Interface variants of a minibinder against an HxlR family regulator

The target was an HxlR family transcriptional regulator from Actinomycetes. The site was a largely helical surface, rich in alanine and other aliphatic residues, with a few charged side chains and an adjoining loop. All binding effects and structures described here came from computational prediction, with nothing measured.

Target sequence: MAEVRTARTNVRANVKRVPGPCSHWDDLDADFIREVLDLVGDKWSVLIIGTLADGPTRYSELADAIPGISQRMLTLTLKQLRRMGLVDRTAYAEVPPRVEYSLTELGGSLLSTVLALAAWSADHHGEIRRHQAAFDTDG

Starting binder, 83 residues: SGLTPAETYEATVAEKERIMKGFDRFMPALQASMFADLERASGNYSPAEAREARRRIRALGRRFRRIVARLMSEKVARAAAAL

Binder helix 1 ran from target Leu115 and Ala122 across to target Leu47 and Lys43. Helix 2 covered the target's Gly50 to Asp54 stretch and its loop residue Pro67. Every mutation below was made in the binder, on the current lead (the best design so far).

With Ile57 to Arg and Ile67 to Tyr, predicted affinity fell sharply from that of the starting design. In helix 2, Ile57 had rested on target Pro67, and Ile67 on target Ala53 and Asp54. The variant could not be placed reliably, so its contacts were unknown. A long cation and a broad ring may have been poor substitutes for compact hydrophobes.

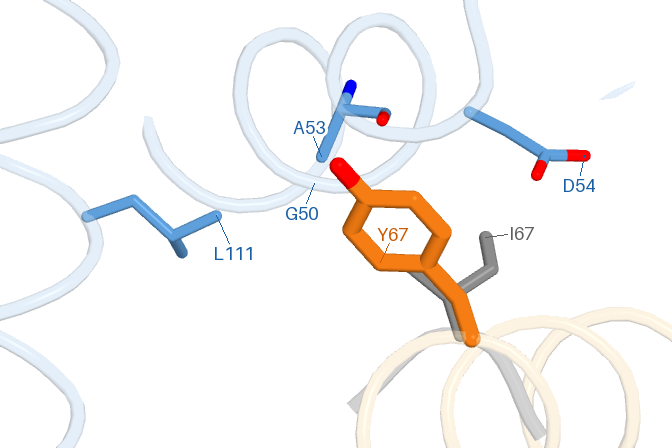
Ile67 to Tyr, overlaid on the earlier pose near target Ala53 and Asp54, with the old side chain gray, the new one orange and target residues blue. In every panel, a dashed line is a polar contact in that particular model; the text goes by what most predictions agree on, which may be fewer bonds.

The variant with Ile19 to Glu and Lys21 to Tyr was modelled as a severely compromised binder. In helix 1, Ile19 had covered target Leu115 and Ala116, while Lys21 lay against target Ala122. No dependable pose emerged. Putting a carboxylate on a nonpolar patch was a plausible cost, though the tyrosine could have contributed.

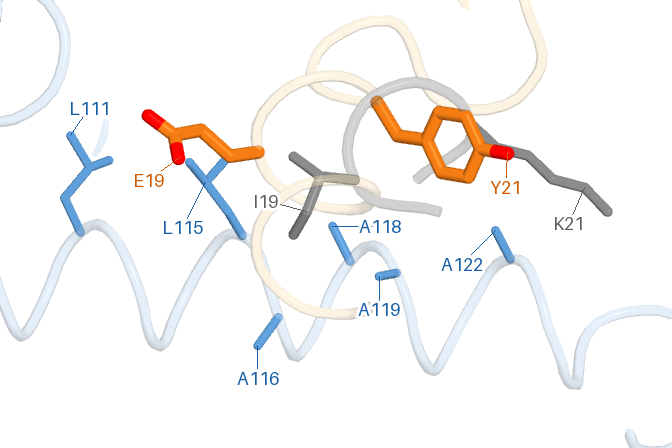
Ile19 to Glu and Lys21 to Tyr, overlaid on the earlier pose beside target Leu115, Ala116 and Ala122.

Leu30 to Phe and Arg63 to Trp came next, and the prediction was much weaker binding. Leu30 had contacted target Lys43 and Leu47, and Arg63 had hydrogen bonded to target Thr51 and the Ala65 backbone. The new arrangement was uncertain, but the bulky rings may have kept the helices from seating.

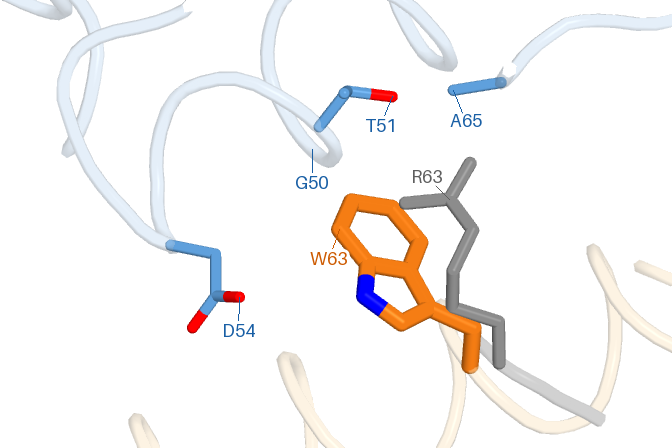
Arg63 to Trp, with target Thr51, Asp54 and Ala65.

In silico, Gly22 to Phe with Arg63 to Ser lowered affinity greatly and left no convincing pose. Gly22, in helix 1, had just grazed target Ala118, Ala119 and Ala122. Glycine lets helices approach closely, so a ring there probably lacked room. Serine was also likely too short to reach the arginine's partners.

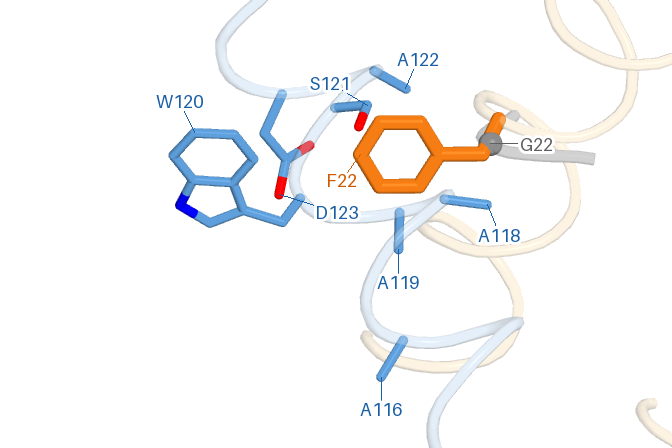
Gly22 to Phe, overlaid on the earlier pose against target Ala118, Ala119 and Ala122.

Asp37 to Pro and Ile57 to Pro, compared with the current lead, were predicted to reduce affinity drastically. Asp37 had formed a salt bridge with target Lys43, and Ile57 had met target Pro67. The complex was unresolved. Proline lacks the amide hydrogen that helices rely on, so both helices may have been distorted as well.

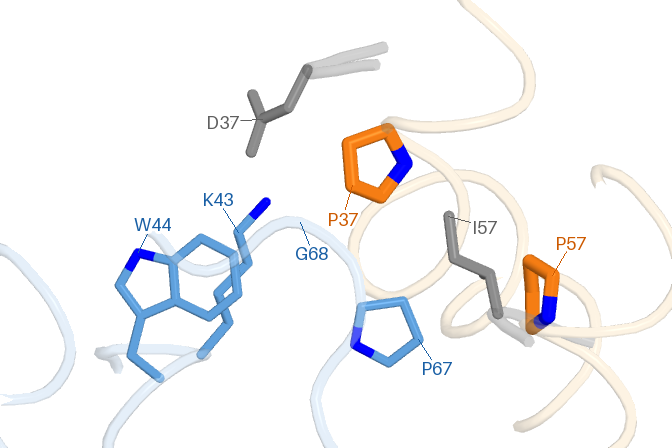
Asp37 to Pro and Ile57 to Pro, near target Lys43 and Pro67.

Following Arg63 to Glu and Phe64 to Trp, computed affinity decreased. Phe64, in helix 2, had spanned target Leu47, Gly50 and Thr51. Without a trustworthy pose the cause could only be inferred: tryptophan may have been too large, and glutamate could not donate the hydrogen bonds that Arg63 had.

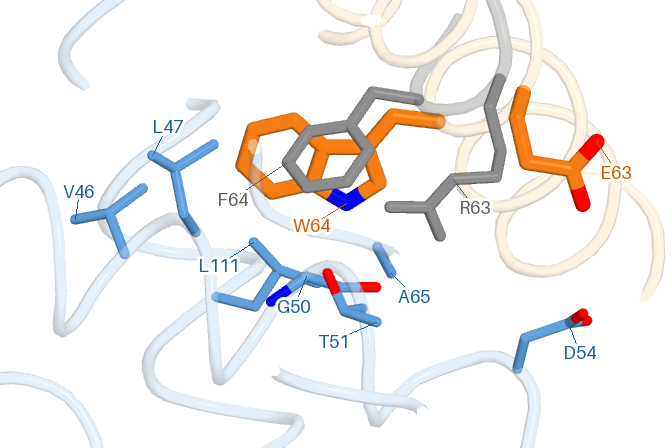
Arg63 to Glu and Phe64 to Trp, facing target Leu47, Gly50, Thr51 and Asp54.

The variant carrying Ile57 to Ala and Ile67 to Val behaved as a far poorer binder in the prediction, with no well-defined placement. Both side chains stayed nonpolar but shrank, presumably covering less of target Pro67, Ala53 and Asp54. This pair had now fared badly both when enlarged and when trimmed.

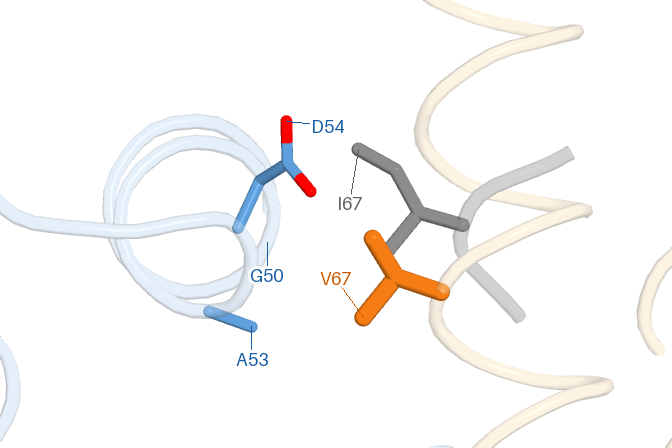
Ile67 to Val, beside target Gly50, Ala53 and Asp54.

For Leu30 to Ile with Phe64 to Leu, the predicted call was greatly enhanced binding, and this variant became the current lead. Ile30 kept the contact with target Leu47, while binder Met34 picked up target Lys43. Leu64 settled on target Gly50, a narrower footprint than the ring's, and binder Arg18 gained a salt bridge to target Asp123. The smaller leucine may have let the binder seat better, although neither mutation was tested alone.

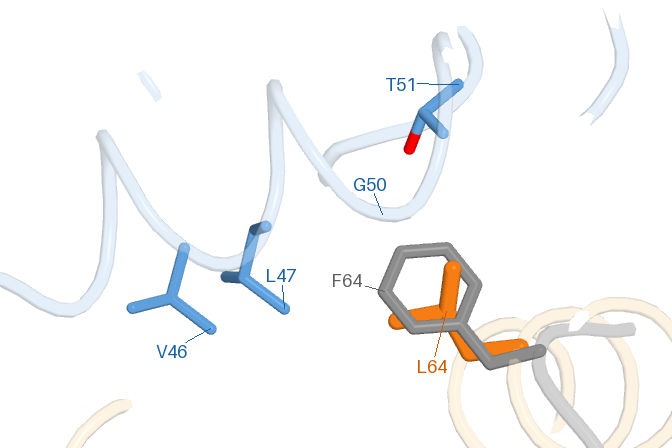
Phe64 to Leu, with target Leu47, Gly50 and Thr51.

In the calculation, Ile57 to Leu and Leu64 to Pro cut affinity steeply, and the binder had no reliable position. Proline within helix 2 probably disturbed the segment lying on target Gly50. Any effect of the altered branching at position 57, against target Pro67, could not be separated from that.

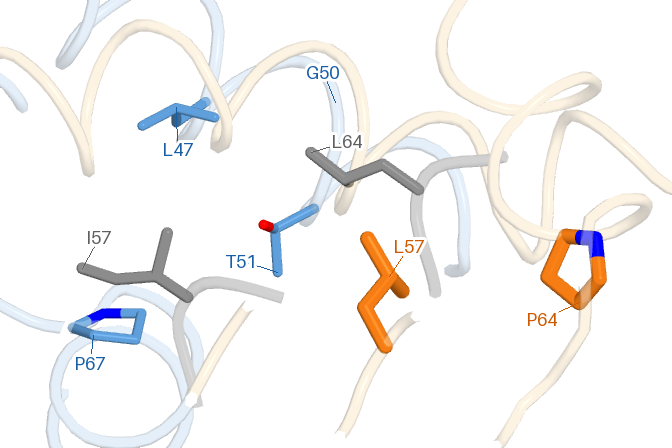
Ile57 to Leu and Leu64 to Pro, overlaid on the earlier pose near target Gly50 and Pro67.

Arg18 to Ile and Ala53 to Arg were predicted to enhance affinity over the current lead, and both were carried forward. Ile18 lay on target Ala116, giving up the arginine's contacts with target Ala119 and Asp123. Binder Lys21 took these over, salt bridge included. Arg53 pressed against target Pro67, which the alanine had scarcely reached. The gain may have reflected added packing with the charge pairing preserved.

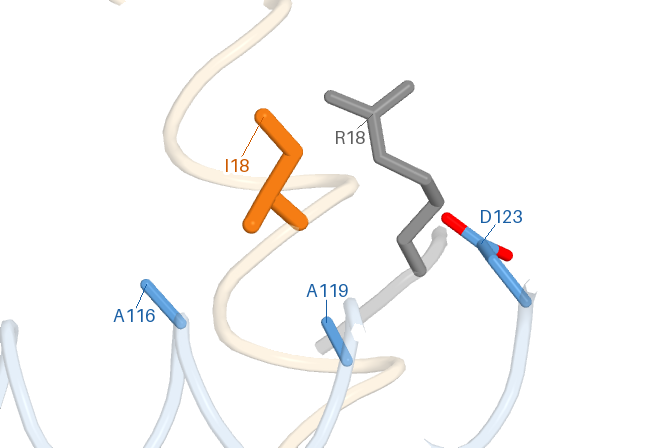
Arg18 to Ile, near target Ala116, Ala119 and Asp123.

Expected affinity after Phe26 to Thr and Ile30 to Phe dropped far below the current lead's. Phe26 had filled a patch formed by target Val46, Val114, Leu115 and Ala118, whereas threonine only brushed Ala118. Phe30 added target Val46 to its position's contacts, but binder Met34 lost target Lys43. A small polar residue over a hydrophobic patch seemed costly, though Phe30 had now appeared in two poor variants.

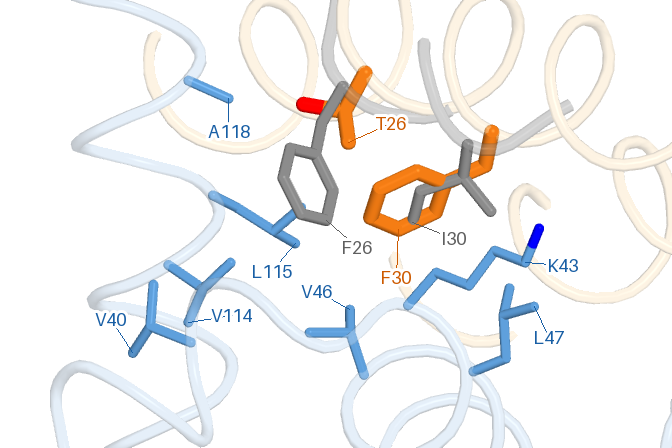
Phe26 to Thr and Ile30 to Phe, among target Lys43, Val46, Leu47, Leu115 and Ala118.

The variant with Lys21 to Ile and Met27 to Phe was computed to be a weaker binder. Ile21 lost the salt bridge to target Asp123 and hardly met Ala119. Phe27 only skimmed target Leu47, where the flexible methionine had packed, and binder Ile30 and Leu60 lost hold of target Lys43 and Leu47, respectively. Added hydrophobicity apparently could not make up for poorer fit.

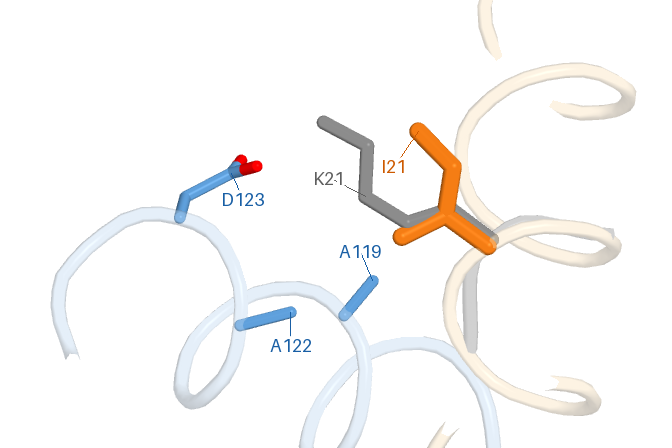
Lys21 to Ile, with target Ala119, Ala122 and Asp123.

Next came Arg25 to Phe with Phe26 to Leu. The prediction was stronger binding, making this the current lead. Arg25 had contacted target Ala122, and Phe25 extended that to Ser121 and His125. Binder Lys21 also gained target Ala122. Leu26 touched the old phenylalanine's patch only lightly but, unlike threonine, was fully nonpolar. The new ring's packing may have outweighed that loss.

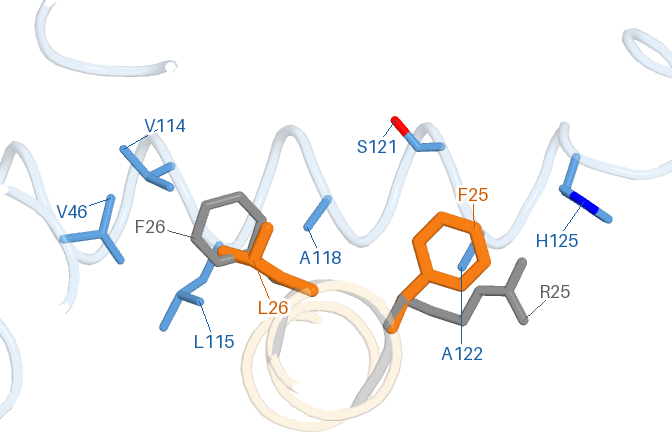
Arg25 to Phe and Phe26 to Leu, against target Val46, Ala118, Ser121, Ala122 and His125.

In silico, Phe23 to Trp and Arg70 to Tyr lowered affinity. In helix 1, Trp23 sat on target Leu115 as phenylalanine had, gaining no new partner. In helix 2, Tyr70 made no lasting contact, whereas arginine had paired with target Asp54. The missing salt bridge was the likelier cause.

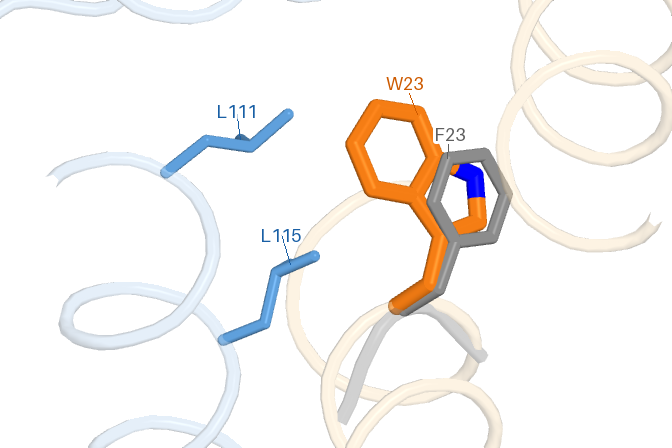
Phe23 to Trp, beside target Leu111 and Leu115.

Arg53 to Gln and Arg63 to His were predicted to preserve affinity, and the current lead was kept. Gln53 made only glancing contact with target Pro67 and Gly68, suggesting that the arginine's packing on the loop was dispensable. Arg63 had by now little contact with target Thr51 and Ala65, and histidine had similarly little with target Asp54.

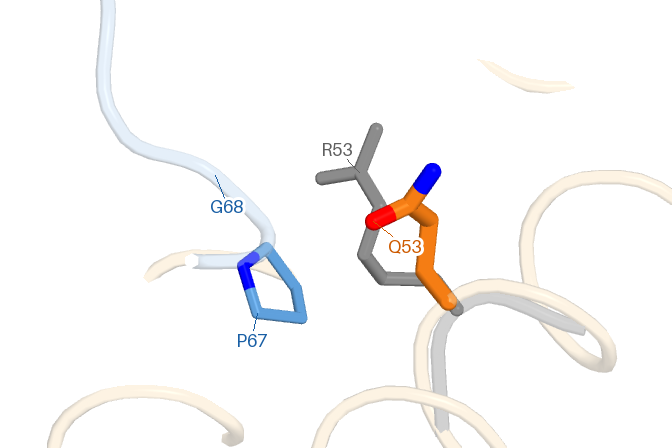
Arg53 to Gln, near target Pro67 and Gly68.

With Gly22 to Leu and Arg56 to Met, modelled affinity decreased heavily, and no credible pose remained. Gly22 had sat close to target Leu115, Ala118 and Ala119, so crowding was again plausible. Methionine also could not reproduce the hydrogen bond from Arg56 to the backbone of target Asp64.

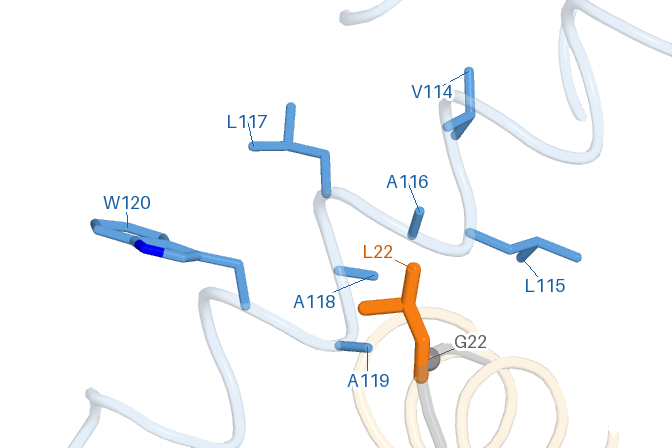
Gly22 to Leu, overlaid on the earlier pose against target Leu115, Ala118 and Ala119.

The variant with Ile18 to Tyr and Ile19 to Asn was predicted to be about equivalent to the current lead and was not kept. Where Ile18 had made only light contact, Tyr18 lay on target Ala116 and Ala119 and hydrogen bonded to Asp123 and the Trp120 backbone. Asn19 retained the packing on target Ser112 and Leu115 and hydrogen bonded to the serine. However, binder Lys21, Val68 and Leu71 lost packing. Those losses, and the cost of stripping water from polar groups, may have offset the new bonds.

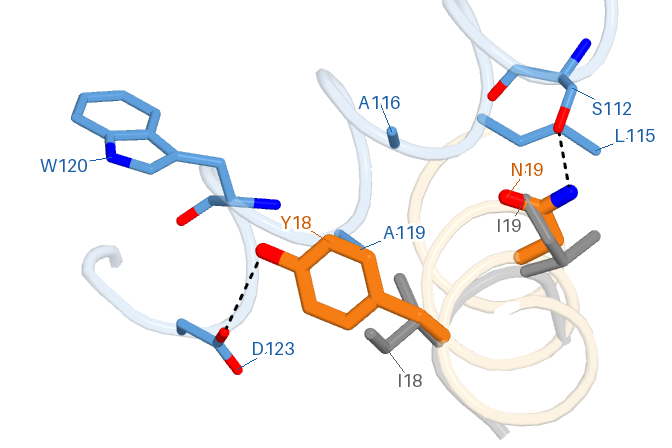
Ile18 to Tyr and Ile19 to Asn, with target Ser112, Leu115, Ala116, Trp120 and Asp123.

The best design combined Leu30 to Ile, Phe64 to Leu, Arg18 to Ile, Ala53 to Arg, Arg25 to Phe and Phe26 to Leu. It had a confidently modelled interface and was predicted to bind far better than the start.

Final binder: SGLTPAETYEATVAEKEIIMKGFDFLMPAIQASMFADLERASGNYSPAEARERRRRIRALGRRLRRIVARLMSEKVARAAAAL

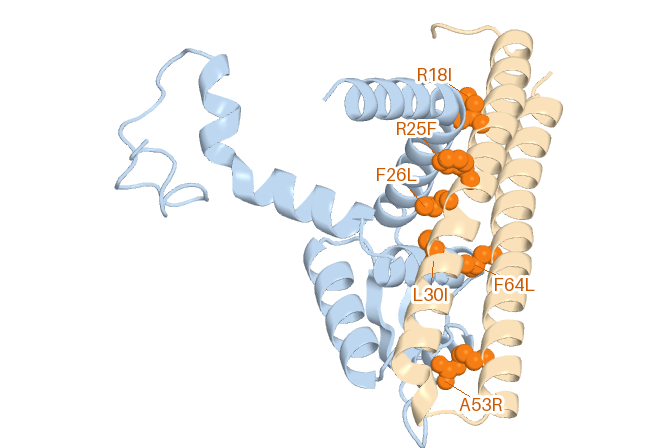
The final complex, with the target pale blue, the binder pale orange and side chains that differ from the start as orange spheres.

Overall, the predictions favored medium-sized nonpolar side chains in the center: binder Met27, Ile30, Met34 and Leu60 around target Leu47, Leu64 over target Gly50, Ile57 on target Pro67, and Ile67 on target Ala53. Binder Ile19, Phe23 and Val68 covered target Leu115. Nearby, the preferred combination was glycine at binder position 22, an aromatic ring at 25 reaching target His125, and a hydrophobe at 26.

Around that core, the favored design paired binder Lys21 with target Asp123, binder Asp37 with target Lys43 and binder Arg70 with target Asp54, and kept Arg56 bonded to the target backbone. Binder positions 18, 19, 53 and 63 tolerated some neutral polar replacements. Since mutations came in pairs, each individual preference remained an inference. The predictions argued against prolines in the helices, bulk at 22, large rings at 30 and 64, an acid at 19, shrinking or enlarging 57 and 67 together, and giving up a salt bridge that no neighbor could take over.